A site that mixes greasy and polar side chains poses an awkward chemical problem. A binder has to cover the hydrophobic ones without stripping water from nearby polar groups and leaving them unpartnered. Our target, an HPt domain-containing protein from Ramlibacter, has such a site: a mostly helical surface where leucine, methionine, valine and phenylalanine lie among polar and charged residues.

Target sequence: MFRVTSWSWWPELRDDRELVRLDVVGLAAEVATVTRHIEEALPPSGNYRAADQIRAKCHSYLHMAQLVLSGDTSFDKVGGADLLEALDVFRDLQRKVVRLREEAERLGDSLMPV

The binder is a 120-residue nanobody, with binding loops CDR1, CDR2 and CDR3.

Starting sequence: QVQLQESGGGSVQAGGSLRLSCVASGSSSGPLAMDWYRQAPGKQRELVAGIRLGVIRIYGDFVKGRFTISRDNAKNTVYLQMDSLKPEDTAVYYCAATAPDPGGQLTKYWGHGTQVTVSS

In silico complex, binder last:
Amino acid sequence: MFRVTSWSWWPELRDDRELVRLDVVGLAAEVATVTRHIEEALPPSGNYRAADQIRAKCHSYLHMAQLVLSGDTSFDKVGGADLLEALDVFRDLQRKVVRLREEAERLGDSLMPV
Amino acid sequence: QVQLQESGGGSVQAGGSLRLSCVASGSSSGPLAMDWYRQAPGKQRELVAGIRLGVIRIYGDFVKGRFTISRDNAKNTVYLQMDSLKPEDTAVYYCAATAPDPGGQLTKYWGHGTQVTVSS
Repeated sequence: MFRVTSWSWWPELRDDRELVRLDVVGLAAEVATVTRHIEEALPPSGNYRAADQIRAKCHSYLHMAQLVLSGDTSFDKVGGADLLEALDVFRDLQRKVVRLREEAERLGDSLMPV
Repeated sequence: QVQLQESGGGSVQAGGSLRLSCVASGSSSGPLAMDWYRQAPGKQRELVAGIRLGVIRIYGDFVKGRFTISRDNAKNTVYLQMDSLKPEDTAVYYCAATAPDPGGQLTKYWGHGTQVTVSS
């Protein structure tokens, strides 16, 4: 990301799209990071149904983030409306992963692992 | 496993139109991405159009507004409307879908392809 400090940035719509694109990538990176942290804290697969359900959601959210982070998607070819929809999708996903982390923390508190 | 069935290919005169369809099956939640690629003889396969997460559309540079990708949300089906066709659009068109495999890894699945031939 760069900032232009002169009036040469007058195509502000294009600059706004680039900022939105970077926001989508940043949200995807946050989702991927948080899902890895949740998964690392869960007990082994197969021991607790609630933990396995959380793990399945982590995998789903991680897959959505990886679609953006893998480089298969070229956001420079995405129209502005579709890019705003992508932003909404990843804002919602970020909120979901935060709630999932809270759920995982509550489950960990109710279990006595050490 | 995701299975893909393309349809709608054929022959058309330059300036004409075709609509390709691709149905994805074998995924209860649907693929995360669906794409159209094309490959002409002697050339590398290239992206024509794609949809990510049901809503985000991308197009190859050569499309220049002539092709439109769309999705039937209820049927895991994507369409490629091809207008103003040119002889250089002659190629085998492949549907591709990105979805997790049984081991949890994102994998791209390919259809068998459908021939599009544009004559002058």

All structures and binding outcomes here are predicted by computer, not measured at the bench. Numbering runs sequentially along each chain, without an antibody scheme. Every mutation is in the binder and is made on the working design, the best one so far.

## Mutant 1: L32Y, V55L

Q: What do larger side chains in CDR1 and CDR2 do?

A: L32Y with V55L is predicted to bind far worse. In the starting design, binder L32 rests against target H63, and binder V55 against target E85. The mutant cannot be placed reliably on the target. Crowding is plausible, but neither mutation can be blamed individually.

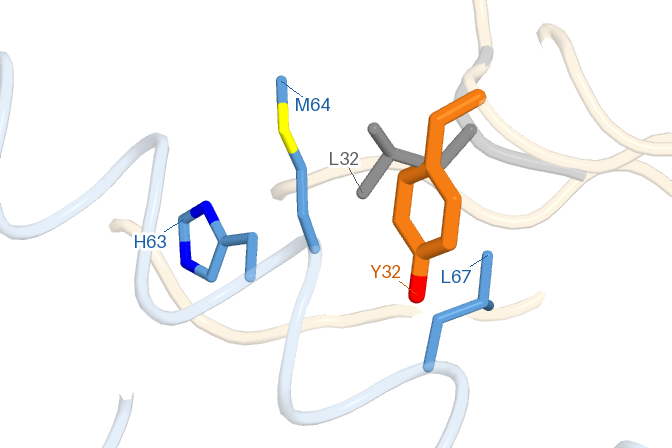
L32Y is overlaid on the earlier pose near target H63, M64 and L67, with the old side chain gray, the new one orange and target residues blue. The close-ups each come from a single predicted structure, whose polar contacts are dashed; only those that persist from model to model count as bonds in the text.

## Mutant 2: L32R

Q: What about a positive charge in CDR1?

A: L32R is predicted to be severely damaging. Leucine gives target H63 a compact, nonpolar neighbor, whereas the arginine version finds no convincing binding position. A long, charged side chain probably suits this spot poorly.

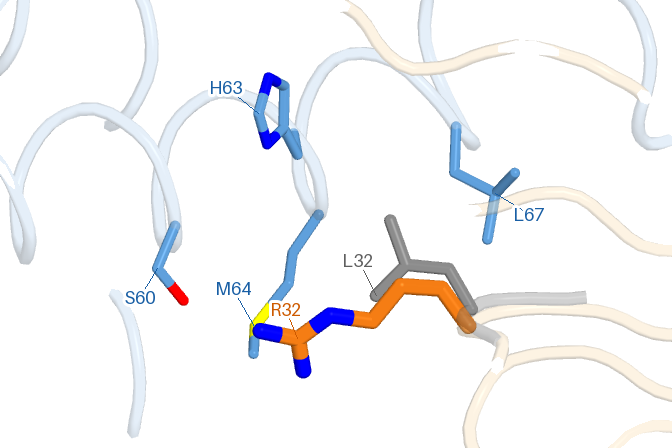
L32R is overlaid on the earlier pose near target S60, H63, M64 and L67.

## Mutant 3: G104L

Q: What happens when a CDR3 glycine gains a side chain?

A: G104L makes this design much less likely to bind, by the model. Binder G104 forms a backbone hydrogen bond with target H63, and the mutant's placement is uncertain. Leucine adds bulk and restricts the backbone, but the contacts do not reveal whether either is the cause.

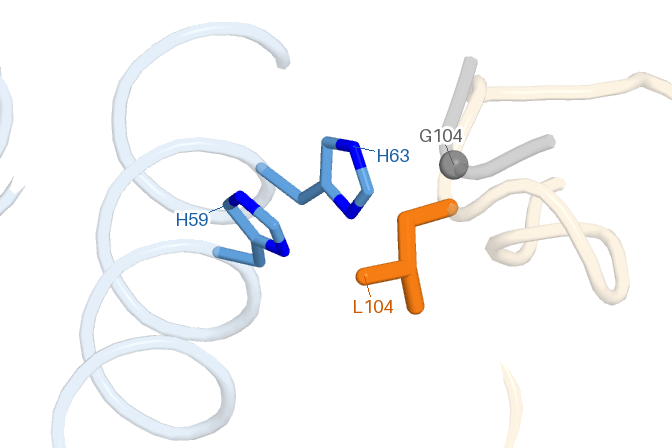
G104L is shown with target H59 and H63.

## Mutant 4: L32V, L53A

Q: How does the binder respond to trimming two leucines?

A: L32V with L53A gives a far poorer predicted binder, with no dependable bound structure. Beforehand, binder L32 meets target H63, while L53 in CDR2 nestles against target M64, L67 and F90. Alanine would probably leave that hydrophobic patch underfilled, although its effect is not isolated.

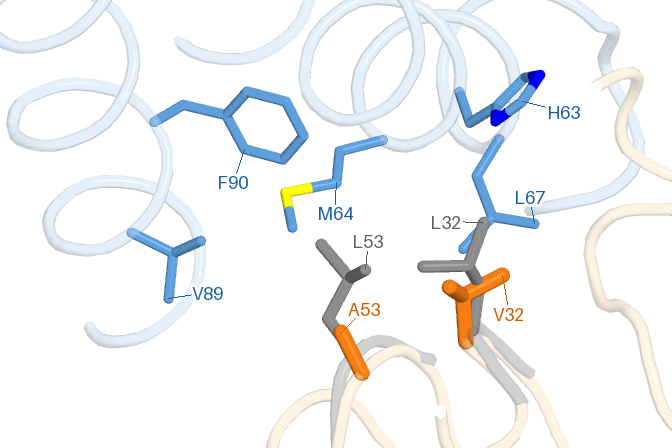
L53A and L32V are overlaid on the earlier pose near target H63, M64, L67, V89 and F90.

## Mutant 5: Y59I, T98I

Q: What do isoleucines bring to CDR2 and CDR3?

A: Together, Y59I and T98I are predicted to be very damaging. Binder Y59 only grazes target K77, as binder T98 does target L67, yet the mutant has no trustworthy placement. Such light contacts do not explain so large a loss.

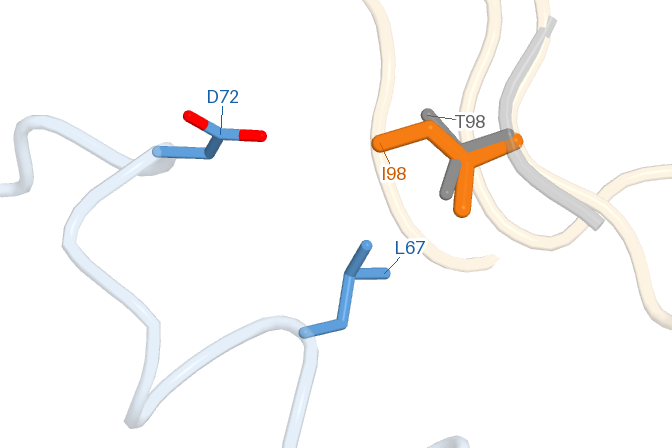
T98I is overlaid on the earlier pose near target L67 and D72.

## Mutant 6: V55P, Y59K, L106H

Q: How do proline and lysine in CDR2 combine with histidine in CDR3?

A: With V55P, Y59K and L106H, the nanobody is predicted to bind much worse. Originally, binder V55 meets target E85, binder Y59 brushes target K77, and binder L106 lies against target H63 and Q66. The new contacts are unresolved. Proline's rigidity, lysine's charge or histidine's polarity could each contribute.

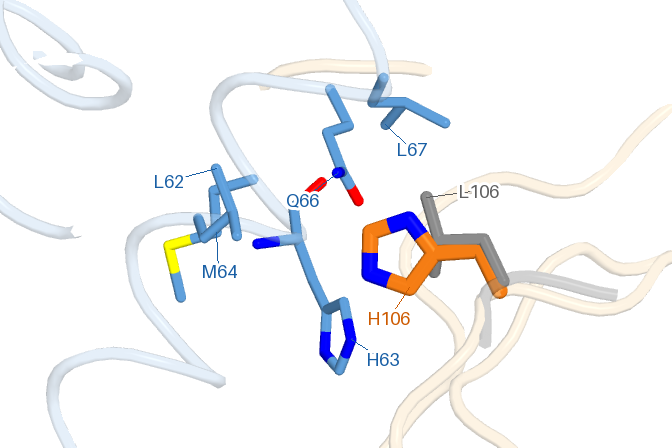
L106H is overlaid on the earlier pose near target H63, Q66 and L67.

## Mutant 7: R52I, G104L, Q105G

Q: What if CDR2 loses a charge while CDR3 gains a leucine and moves a glycine?

A: The combination of R52I, G104L and Q105G is predicted to bind better, and it becomes the working design. Binder I52 contacts target L67, as arginine did, but without bringing a charge to that greasy residue. Binder L104 keeps the backbone hydrogen bond to target H63, adds one to Q66 and leans on H59. Binder G105 skims target H63 and Q66, where glutamine had no lasting contact.

The nanobody also shifts. Its I58 reaches target S74 and its L106 reaches target L67, while its D61 loses a salt bridge to target K77. Since G104L alone is predicted to be very damaging, context evidently matters. Perhaps the new glycine lets the loop accommodate leucine, but no single mutation can take the credit.

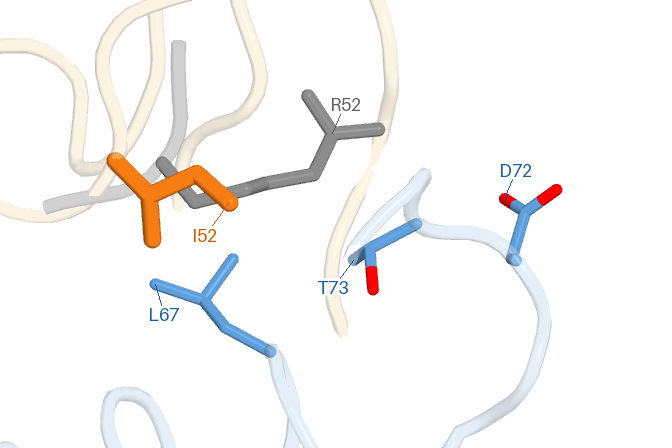
R52I is shown with target L67, D72 and T73.

## Mutant 8: R57N

Q: What follows when the other CDR2 arginine becomes neutral?

A: R57N yields a much poorer predicted binder, whose position on the target is unclear. In this working design, binder R57 touches target D82 only lightly. Losing attraction to that acidic residue may matter, but the faint contact hardly accounts for the result.

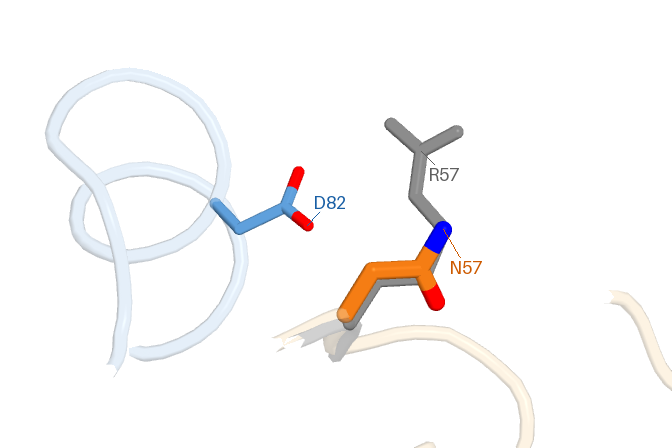
R57N is overlaid on the earlier pose near target D82.

## Mutant 9: I58Y, G105P

Q: How does an aromatic ring in CDR2 pair with a proline in CDR3?

A: I58Y with G105P is predicted to be advantageous, and both join the working design. Binder Y58 retains isoleucine's contacts with target S74 and V78 and extends to K77. Binder P105 gives up glycine's glancing contacts, and binder L104 loses its backbone hydrogen bond to target Q66. The gain might come from broader packing or a stiffer loop.

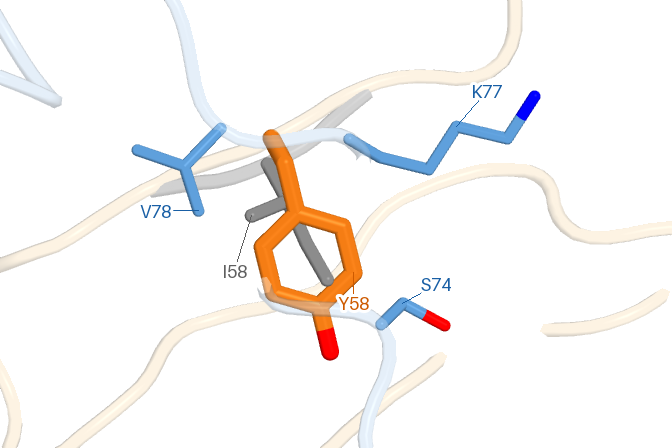
I58Y is shown with target S74, K77 and V78.

## Mutant 10: Y58V

Q: What if that tyrosine shrinks to valine?

A: Y58V is more likely to bind, by the model, and is carried forward. Binder V58 still contacts target K77 and V78 but lets go of S74. That serine now forms a hydrogen bond with binder D35 and sits against binder L47 and I52.

The small side chain may let these neighbors approach more closely. This apparently outweighs losing the contact between binder V55 and target E85, along with the backbone hydrogen bond and salt bridge that join binder R57 to target D82 in mutant 9.

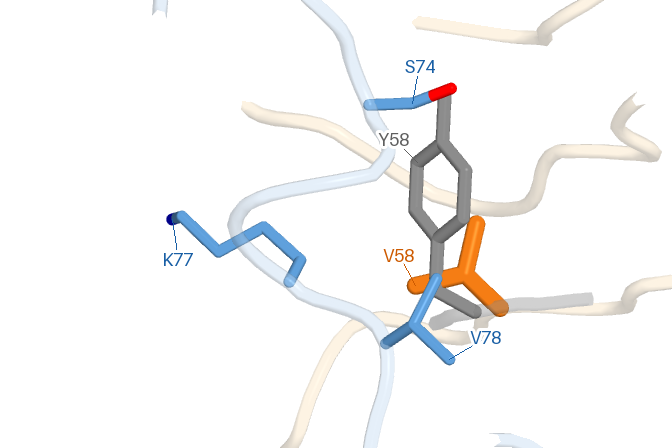
Y58V is shown with target S74, K77 and V78.

## Mutant 11: L106F

Q: How does phenylalanine compare with leucine in CDR3?

A: L106F is predicted to bind far worse. Binder L106 spans target H63, Q66 and L67, whereas phenylalanine keeps only Q66 and L67. Both are hydrophobic, so the flat ring probably follows this helix less closely than branched leucine does.

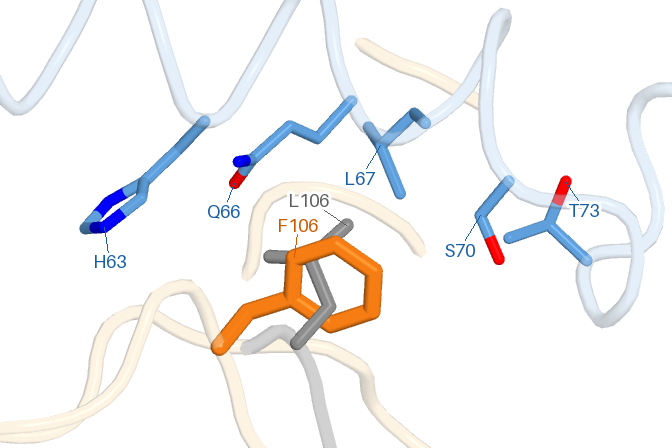
L106F is shown with target H63, Q66, L67, S70 and T73.

## Mutant 12: L32I, D35S, R57L

Q: What comes of reshaping a leucine and removing two charges?

A: L32I, D35S and R57L together are predicted to be highly damaging. In the working design, binder L32 covers target H63 and L67, binder D35 hydrogen-bonds to target S74, and binder R57 grazes target V78 and D82. Without a reliable structure for the mutant, the loss cannot be traced to any one of these.

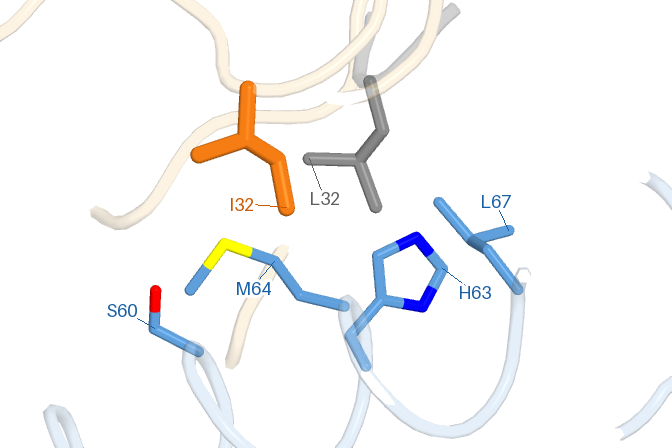
L32I is shown with target S60, H63, M64 and L67.

## Mutant 13: I56V

Q: What difference does one carbon make in CDR2?

A: I56V leaves the nanobody far less likely to bind, by the model. Binder I56 lies across target V78, E85, A86 and V89. Valine keeps all but V89, suggesting that isoleucine's extra reach is needed to cover this largely nonpolar surface.

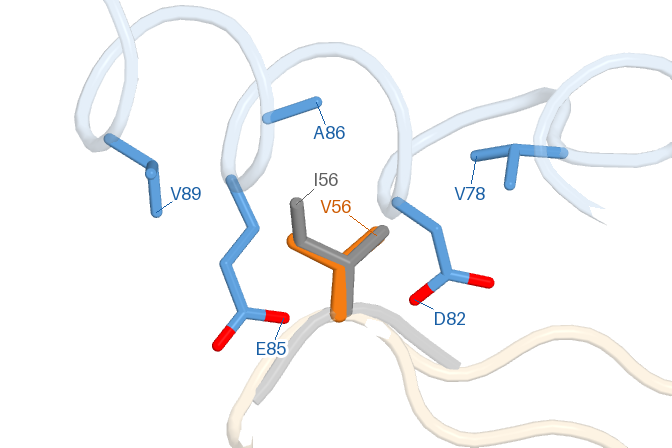
I56V is shown with target V78, D82, E85, A86 and V89.

## Mutant 14: I52T, V58F, P105Q

Q: What happens when three previously mutated positions change again?

A: The mutant carrying I52T, V58F and P105Q is a far poorer predicted binder, with no clear docking position. By this stage, binder I52 sits against target S74 and F75, binder V58 meets target K77 and V78, and binder P105 has no persistent contact. Added polarity at 52 or lost rigidity at 105 could be responsible. So could a ring at 58, although an earlier working design accommodates tyrosine there.

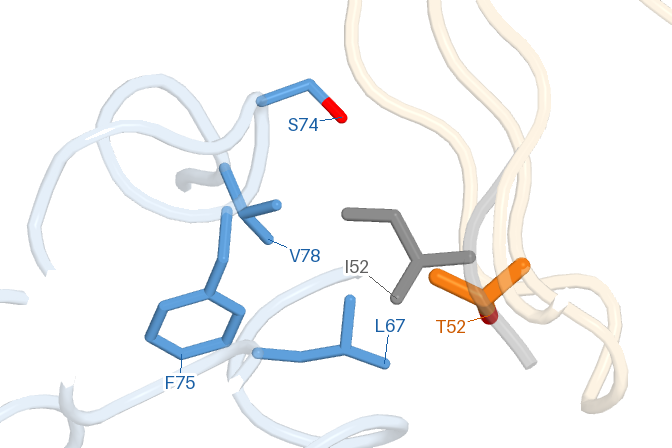
I52T is overlaid on the earlier pose near target L67, S74, F75 and V78.

## Mutant 15: L32I

Q: What does exchanging the CDR1 leucine for its isomer do on its own?

A: L32I alone is predicted to bind much worse. Both side chains touch target H63 and L67, so the contacts do not explain the difference. Isoleucine branches nearer the backbone, which may alter the fit or the loop's shape. This mutation could be enough to account for mutant 12.

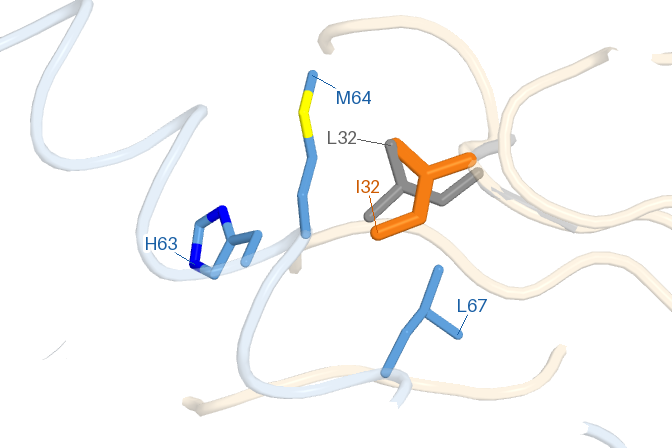
L32I is shown with target H63, M64 and L67.

## Mutant 16: L53I

Q: How does the same exchange play out in CDR2?

A: L53I is predicted to be strongly damaging. Either side chain contacts target M64, L67 and F90, which leaves the cause unclear. The patch may favor leucine's particular shape, or the loop may resist the new branching.

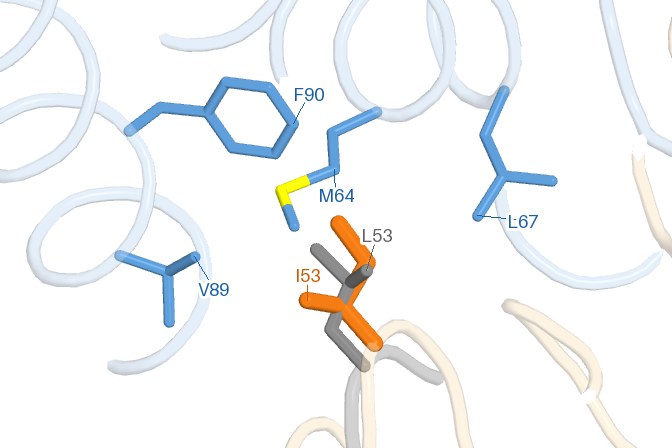
L53I is shown with target M64, L67, V89 and F90.

## Mutant 17: A33G, D35L

Q: What if CDR1 drops a methyl group and trades an acid for leucine?

A: A33G with D35L is much less likely to bind, by the model, and its bound arrangement is uncertain. Binder A33 only brushes target L67 and S74, while binder D35 hydrogen-bonds to that serine. Leucine's side chain cannot make this bond, a plausible cost, though glycine may also loosen the loop.

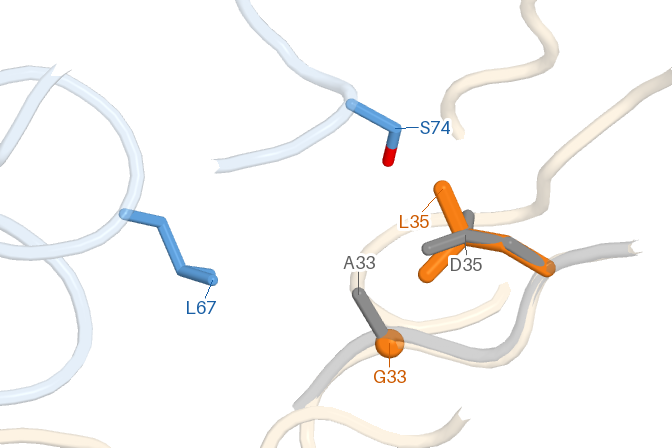
D35L and A33G are overlaid on the earlier pose near target L67 and S74.

## What this target wants

The best design overall is mutant 10, which carries R52I, I58V, G104L and Q105P relative to the start. It is predicted to bind far better than the starting nanobody, and its interface is modelled with confidence.

Final sequence: QVQLQESGGGSVQAGGSLRLSCVASGSSSGPLAMDWYRQAPGKQRELVAGIILGVIRVYGDFVKGRFTISRDNAKNTVYLQMDSLKPEDTAVYYCAATAPDPGLPLTKYWGHGTQVTVSS

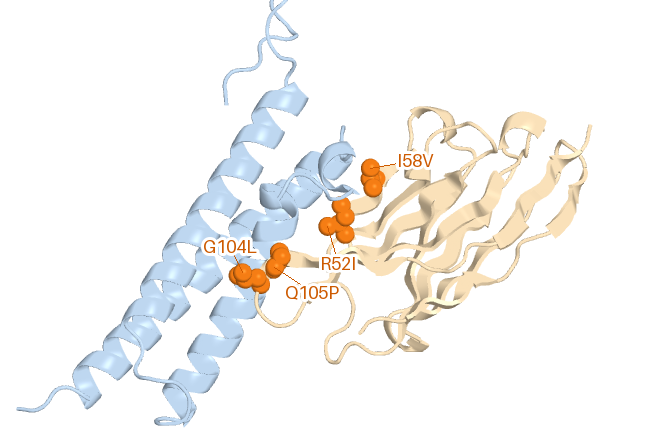
The final complex shows the target in pale blue and the binder in pale orange, with side chains that differ from the start as orange spheres.

The predictions favor aliphatic side chains of quite specific shapes. Binder L32 and L106 cover target H63 and L67, supported by binder P100 and T98. Binder L53 meets the target's M64, L67 and F90 patch, and binder I56 stretches from target V78 to V89. Leucine is preferred at 32, 53 and 106, and isoleucine at 56.

Around target S74, F75, K77 and V78, the favored arrangement is a small valine at binder position 58, hydrophobic I52 and framework L47 nearby, and D35 as a hydrogen-bond partner for the serine. In CDR3, leucine at 104 is favored only alongside other changes, here at 52 and 105.

The predictions argue against enlarging, charging or rebranching binder L32, rebranching L53, shortening I56 or putting phenylalanine at 106. Salt bridges can be given up as packing changes, yet arginine is still strongly preferred to asparagine at 57. Against this surface, even a conservative swap that keeps every contact partner can carry a large predicted cost.